# Designing a minibinder against a DUF302 protein

The target is a DUF302 domain-containing protein from Pseudomonadota, possibly one domain of a longer chain. The site is mostly helical and mixes nonpolar side chains with polar and charged ones.

Target sequence: MVNGVAKHRSHHPAKETADRLAASVSQHGQTLLARIDHSAAAKKAGLELRPTEVLFFGNPNVGTLLMQQSQEIGLELPLRVLVWEDEQGVAWVAHLDLDWLVSQYGIASAVQPTLDKMSAMLKAVLEEATGEQCL

Starting binder, 84 residues: SPDEEEKARIAREIAEAAARSLEEIGKYGPGAEKYKKEVVKQAERFLREVPSMPLDEAERSAKDMRAFFQLNIDDAERDARRAQ

This is the structural model for those sequences.
Amino acid sequence: MVNGVAKHRSHHPAKETADRLAASVSQHGQTLLARIDHSAAAKKAGLELRPTEVLFFGNPNVGTLLMQQSQEIGLELPLRVLVWEDEQGVAWVAHLDLDWLVSQYGIASAVQPTLDKMSAMLKAVLEEATGEQCL
Amino acid sequence: SPDEEEKARIAREIAEAAARSLEEIGKYGPGAEKYKKEVVKQAERFLREVPSMPLDEAERSAKDMRAFFQLNIDDAERDARRAQ
Repeated sequence: MVNGVAKHRSHHPAKETADRLAASVSQHGQTLLARIDHSAAAKKAGLELRPTEVLFFGNPNVGTLLMQQSQEIGLELPLRVLVWEDEQGVAWVAHLDLDWLVSQYGIASAVQPTLDKMSAMLKAVLEEATGEQCL
Repeated sequence: SPDEEEKARIAREIAEAAARSLEEIGKYGPGAEKYKKEVVKQAERFLREVPSMPLDEAERSAKDMRAFFQLNIDDAERDARRAQ
């Protein structure tokens, strides 16, 4: 799955980007299901890792529709966004393109209006989190 | 045929669900008009396409339509709460 990854620069530090993302997903009707801090986990293991977090969020009404057509897409759900700081101190977000993800499982075009709403939601959430206007 | 009768029933149920969804969205005022337009657009598309669908596709698409309607109701409510 090298293709299908979308990556965007954030105008905020990585921790702030993750905090803004967590708040934004809740404001857009998503449930924040997990927030995994890889840097904190590394520190507990005695290792160093620049700020790196992944946030898992979803809407079961959408996820269930997808899994009813292919239970195997459940391997890739709920949606998630990776937030990290690179070696230059620049913050990034990355996620799978939703249309690409669904296409890997042969799920029918009937879900496209719902997918379009979810893609628009994801775009809005990422813009709010990163401060970027043209994602 | 029994399949055509069932698809007709599904179509009527979706039309009714769309109408109820529009009424519910309407509670949130003119700022929610865009969500009503999305419900109408997709309901009309579904109703045009259902006669040419196999029954199992019509059944799946109807579930998708109900979920889509609910998402628009939820968006309308959320926008109204955020405007307060």

Nothing here has been assayed: all structures and effects on binding are model predictions. Each candidate carries substitutions in the binder and is compared with the template, the best design so far. The binder positions discussed lie in helix 3, except 32, 35 and 42 in helix 2.

## 1. D64->V + F68->K + R78->S

Problem: D64 rests against target A110 and V111, and F68 against target P113 and K117. R78 lies along target Q27, H28 and G29, hydrogen-bonding to the Q27 backbone. Is this candidate predicted to be a poorer binder than the template?

Solution: Yes, a poorer one, with no reliable placement on the target. Lysine may be repelled by target K117, but the substitutions cannot be judged separately.

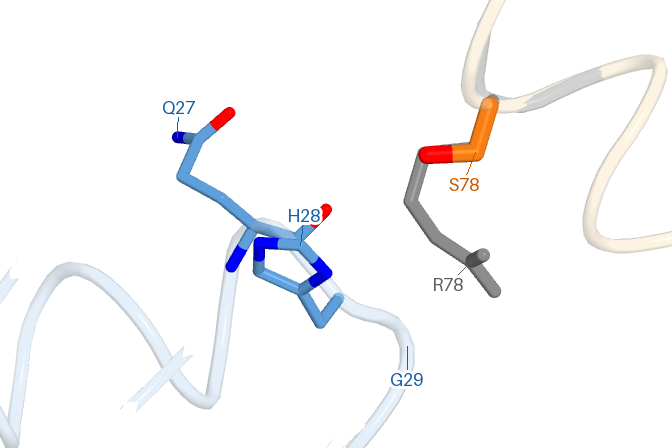
R78->S, overlaid on the template's pose near target Q27, H28 and G29, with the old side chain gray, the new one orange and target residues blue. Throughout, dashed lines are the polar contacts of just the one model drawn; only those that persist from model to model count as bonds in the text.

## 2. Q42->Y + F68->Y + N72->Q

Problem: Q42 touches target P113, F68 meets target P113 and K117, and N72 hydrogen-bonds to that lysine. In which direction, if any, does predicted binding change?

Solution: Downward, and the model cannot settle on a binding mode. The added hydroxyl at 68 or longer amide at 72 might crowd target K117, though neither is tested alone.

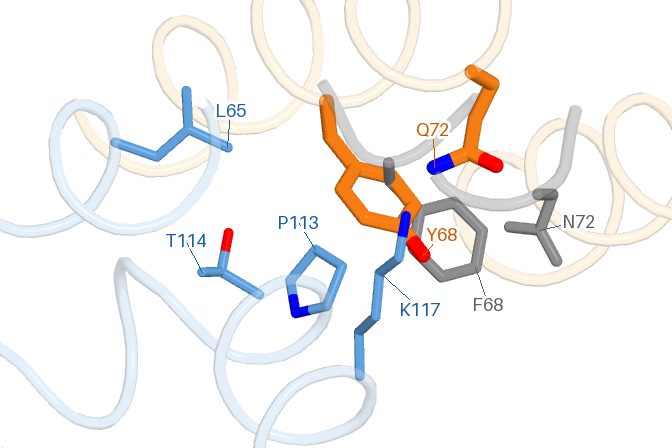
F68->Y + N72->Q near target P113, T114 and K117.

## 3. K63->R

Problem: K63 only grazes target L65 and Q68. Is the interaction likely to be reinforced by arginine?

Solution: No, it is likely left about as is, and the template stays. Arginine brushes target L65, while binder D64 gains a hydrogen bond to target T114. Exchanging long, positive side chains at the interface's edge probably changes little.

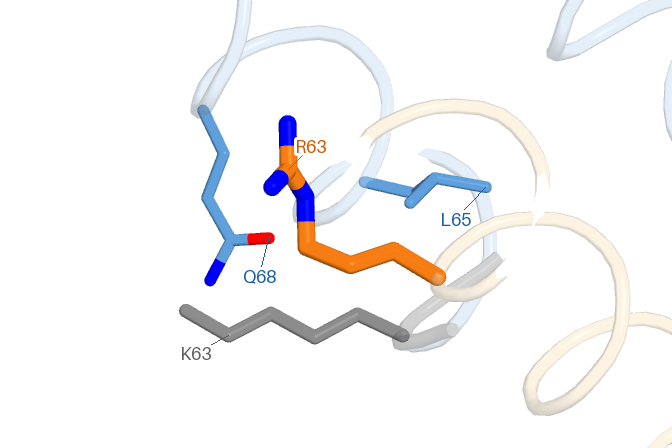
K63->R beside target L65 and Q68.

## 4. D64->E + A67->Y + R82->S

Problem: D64 sits against target A110 and V111, A67 meets target L65, and R82 skims target Q27, H28 and E128. Is this candidate expected to bind more poorly than the template?

Solution: Yes, more poorly, and its placement is uncertain. Tyrosine may not fit where alanine does, although the other substitutions could be responsible.

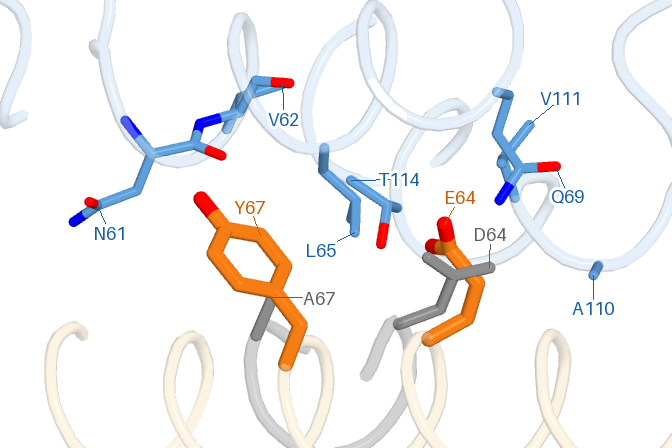
D64->E + A67->Y near target V62, L65, A110 and V111.

## 5. D64->F

Problem: The small, charged D64 lies against target A110 and V111. Which way, if at all, does phenylalanine move predicted binding?

Solution: Downward, with no dependable model of the complex. Nonpolar neighbours might seem to invite a ring, but it is probably too bulky and cannot hydrogen-bond to nearby target T114.

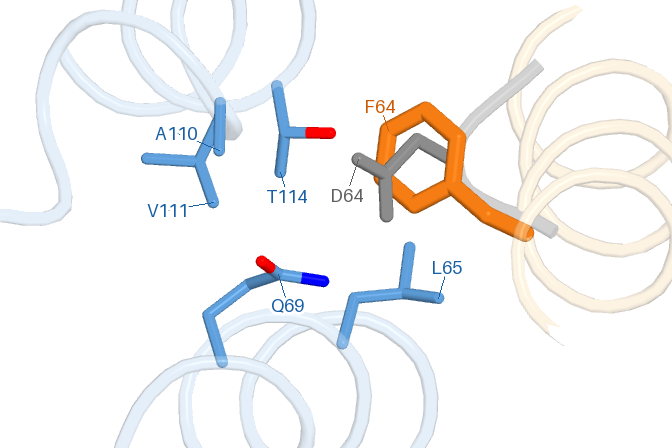
D64->F near target A110, V111 and T114.

## 6. Q42->Y

Problem: Q42 reaches from helix 2 to target P113. Is tyrosine likely to reinforce the interaction?

Solution: Yes, likely reinforced, and this candidate becomes the template. Y42 lies against target P113 and D116 and hydrogen-bonds to D116. Binder D64 adds contact with target L65 and a hydrogen bond to target T114, while binder M65 meets target P113.

Tyrosine plausibly suits this spot because its ring can cover proline while its hydroxyl reaches a carboxylate. Candidate 2 also carries it, so that setback probably involves the accompanying substitutions.

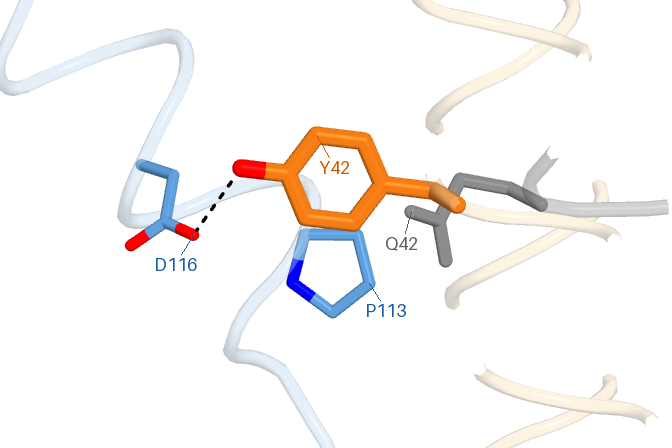
Q42->Y beside target P113 and D116.

## 7. D64->N

Problem: D64 now contacts target L65, A110 and V111 and hydrogen-bonds to target T114. Is the asparagine candidate a poorer predicted binder than the template?

Solution: Yes, a poorer one. N64 keeps these contacts except the one with target L65. The charge is also gone, but such modest differences do not clearly explain the decline.

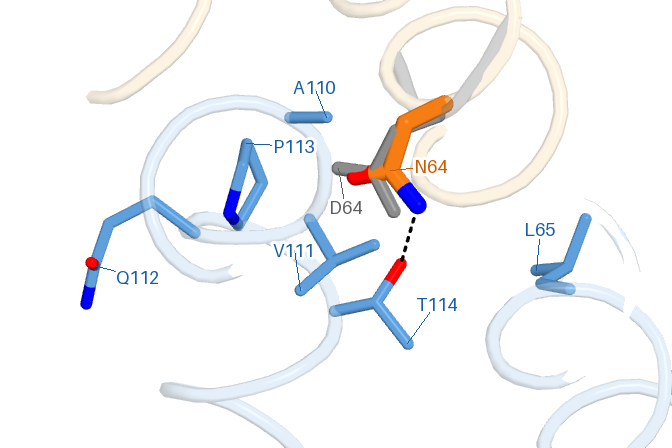
D64->N near target L65, A110, V111 and T114.

## 8. D75->N

Problem: D75 forms a salt bridge with target K117. Indicate the direction of any predicted change in binding.

Solution: Sharply downward, and the binder no longer has a trustworthy placement. Asparagine keeps roughly the same shape without the charge, suggesting that attraction to the lysine anchors this part of the helix.

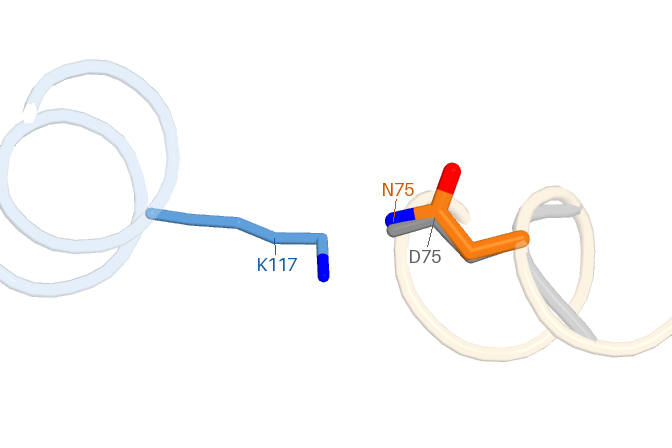
D75->N, overlaid on the template's pose beside target K117.

## 9. K63->A

Problem: In the present template, K63 hydrogen-bonds to target Q68. Is alanine likely to reinforce the interaction?

Solution: No, it likely undermines it. A63 only grazes target L65 and cannot supply the hydrogen bond. Given the earlier tolerance of arginine, a long polar side chain seems useful in this setting.

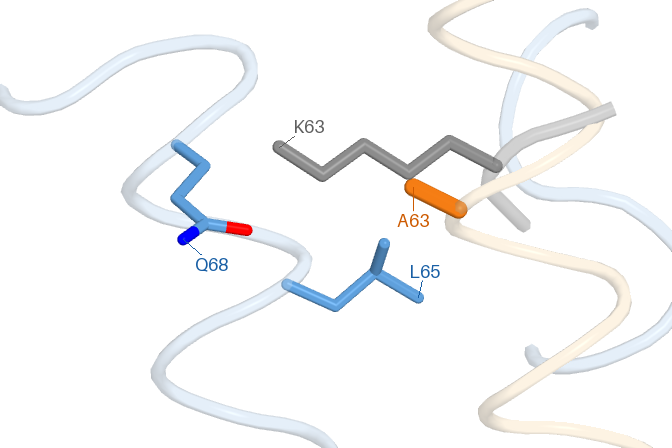
K63->A beside target L65 and Q68.

## 10. M65->L

Problem: Binder M65 rests on target P113. Does leucine make a poorer predicted binder than the template?

Solution: No, a roughly equivalent one, and methionine stays. Leucine also meets target P113, although binder R60 loses its packing against target Q69. Either nonpolar side chain appears able to cover the proline.

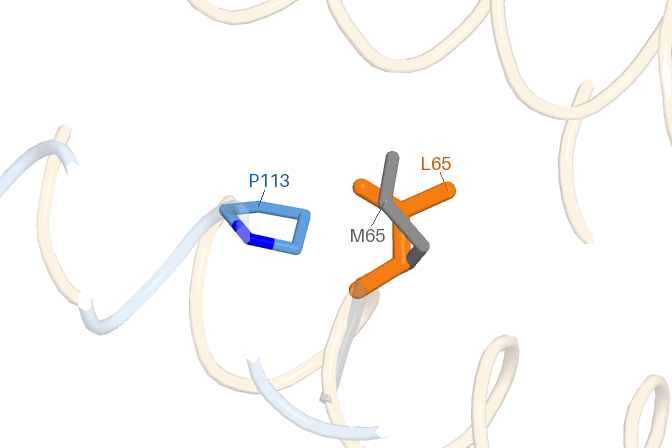
M65->L beside target P113.

## 11. A67->G

Problem: A67 now makes only slight contact with target L65. In which direction, if any, does glycine shift predicted binding?

Solution: Upward, giving a new template. G67 itself still only skims target L65, but its neighbours adjust. Binder R60 trades packing on target Q69 for a backbone hydrogen bond, binder K63 settles against target Q68, and binder L71 reaches target N61. Binder D64 and N72 lose packing against target L65 and K117, respectively.

Glycine usually destabilizes a helix, but removing the methyl group may let this one seat better.

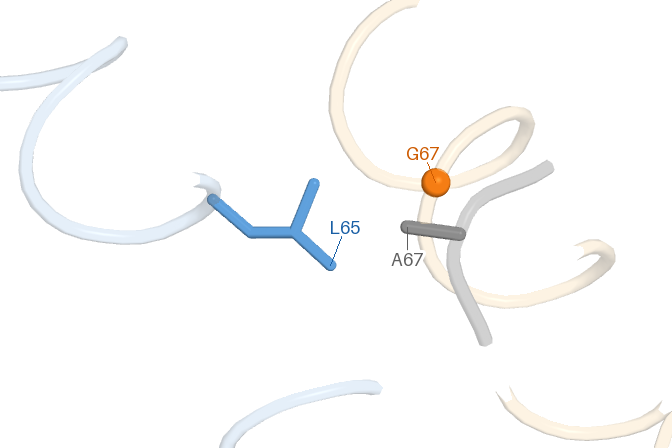
A67->G beside target L65.

## 12. D64->I

Problem: D64 touches target A110 and V111 and hydrogen-bonds to target T114. Is isoleucine likely to reinforce the interaction?

Solution: No, the interaction is likely undermined. I64 adds contact with target L65 and Q69 but forfeits the hydrogen bond. Binder Y42 also loses target D116, and binder M65 loses target P113. The branched side chain may push the binder out of position, so extra local packing comes at a cost elsewhere.

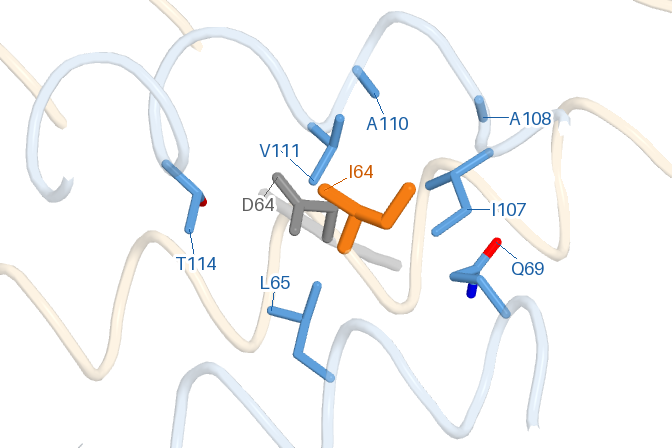
D64->I near target L65, Q69, A110, V111 and T114.

## 13. F68->S + L71->A + R78->P

Problem: F68 covers target P113 and K117, L71 contacts target N61, V62, L65 and K117, and R78 touches target G29. Is this candidate predicted to bind more poorly than the template?

Solution: Yes, far more poorly, without a credible binding mode. Serine and alanine strip away nonpolar surface, and proline can break a helix. Any of these could contribute.

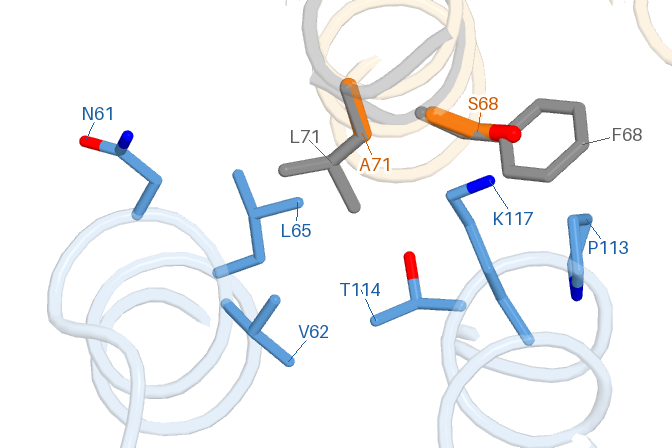
F68->S + L71->A, overlaid on the template's pose near target V62, L65, P113 and K117.

## 14. Y35->Q

Problem: Y35 makes only glancing contact with target K117. Which way, if at all, does predicted binding move?

Solution: Downward. Binder Q35 has no persistent contact with the target. So small a loss hardly explains the result; the ring may instead help support the binder's own helices.

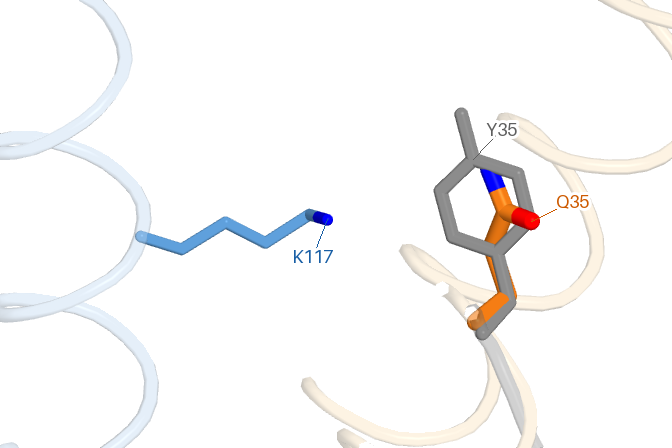
Y35->Q near target K117.

## 15. S61->A + D64->L + N72->R

Problem: S61 brushes target S109 and A110. D64 contacts target A110 and V111 and hydrogen-bonds to target T114, while N72 hydrogen-bonds to target K117. Is the interaction likely to be reinforced?

Solution: No, it is likely undermined severely, and no reliable complex emerges. Leucine cannot hydrogen-bond to the threonine, and arginine brings positive charge toward the lysine, but their separate effects are unknown.

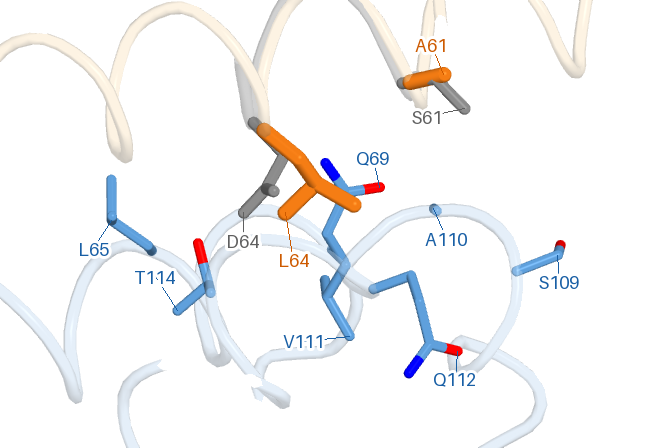
S61->A + D64->L, overlaid on the template's pose near target S109, A110, V111 and T114.

## 16. R60->K + K63->A + D64->H

Problem: R60 has a backbone hydrogen bond with target Q69 and touches target A110. K63 meets target Q68, and D64 engages target A110, V111 and T114. Is this candidate a poorer predicted binder than the template?

Solution: No, it is about equivalent, and the template stays. K60 keeps only the hydrogen bond, and A63 has no lasting target contact. H64 preserves aspartate's contacts, including the hydrogen bond to target T114, and adds target L65. Binder F68 shifts from target K117 to T114, while binder M65 and R78 lose their packing on the target.

Gains may offset losses, which could explain why K63->A is tolerated here.

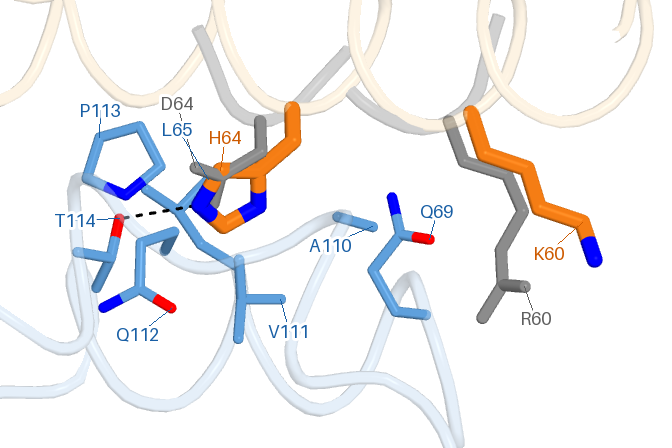
R60->K + D64->H near target L65, Q69, A110 and T114.

## 17. F68->Q

Problem: F68 lies against target P113 and K117. Indicate the direction of any predicted change in binding.

Solution: Steeply downward, leaving the binder's position unresolved. Glutamine probably cannot replace the broad nonpolar face that phenylalanine offers to proline and to the lysine's hydrocarbon chain.

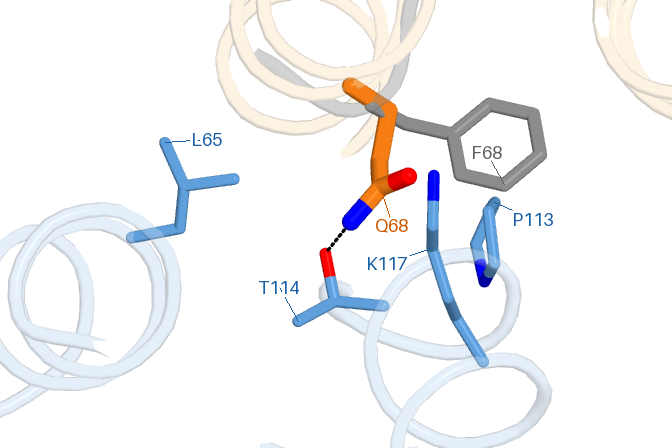
F68->Q near target P113 and K117.

## 18. D64->T

Problem: D64 sits by target A110 and V111, hydrogen-bonded to target T114. Is threonine likely to reinforce the interaction?

Solution: No, it likely weakens it greatly, with no convincing placement. Polarity alone seems insufficient: threonine branches next to the backbone and may lack the reach of aspartate, asparagine or histidine.

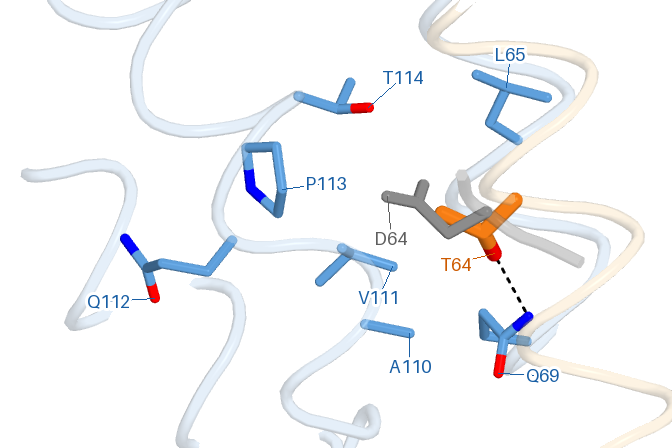
D64->T near target A110, V111 and T114.

## 19. A32->G + D64->N + M65->L

Problem: A32 has no sustained target contact, D64 engages target A110, V111 and T114, and M65 rests on target P113. Is this candidate expected to be a poorer binder than the template?

Solution: No, a better one, and all the substitutions are kept. G32 makes no sustained contact either, while binder N64 and L65 preserve their predecessors' contacts, so the interface does not explain the gain.

In an earlier template, D64->N alone lowers predicted binding and M65->L changes little. G32, the combination or the G67 background could matter, but none is isolated.

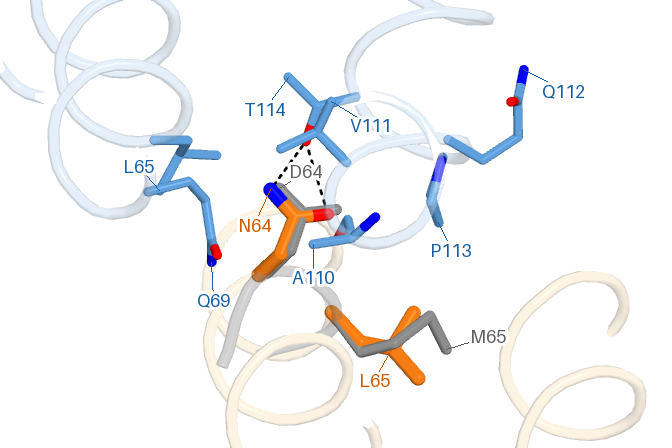
D64->N + M65->L near target A110, V111, P113 and T114.

## What this target wants

Candidate 19 is the best design, carrying A32->G + Q42->Y + D64->N + M65->L + A67->G. Its predicted binding is far better than the starting binder's, and its interface is modelled with confidence.

Final binder: SPDEEEKARIAREIAEAAARSLEEIGKYGPGGEKYKKEVVKYAERFLREVPSMPLDEAERSAKNLRGFFQLNIDDAERDARRAQ

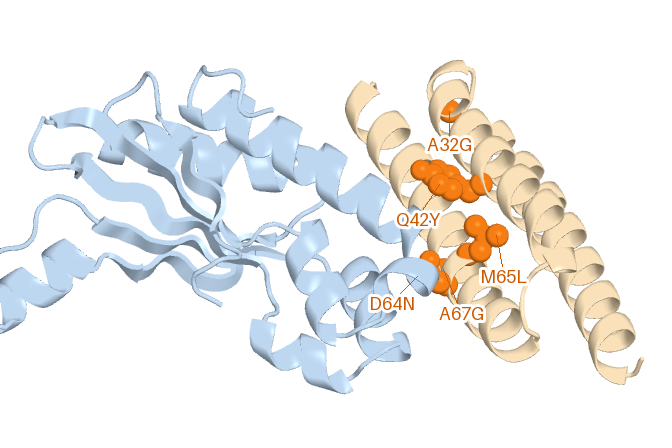
The final complex, with the target pale blue, the binder pale orange and side chains that differ from the start as orange spheres.

The predictions favor an interface centred on target P113 and K117. On the binder, that means tyrosine at 42 to span the proline and target D116, phenylalanine at 68, and a negative charge at 75. Methionine or leucine serves at 65.

Binder position 64 favors a side chain that fits against target A110 and V111 while hydrogen-bonding to target T114. Aspartate does so, as do asparagine and histidine, whose value may depend on the surrounding sequence. Glycine is favored over alanine at 67, tyrosine over glutamine at 35, and a long polar side chain at 63, though less firmly.

The final model also places binder L71 against target N61, V62, L65 and K117, with binder N72 hydrogen-bonded to that lysine. Binder R60 engages target Q69, and binder R78 and R82 reach the stretch from target S26 to G29. None of these binder positions is tested alone.

The predictions argue against neutralizing binder D75, replacing binder F68 with a polar residue, or putting large nonpolar or beta-branched side chains at position 64.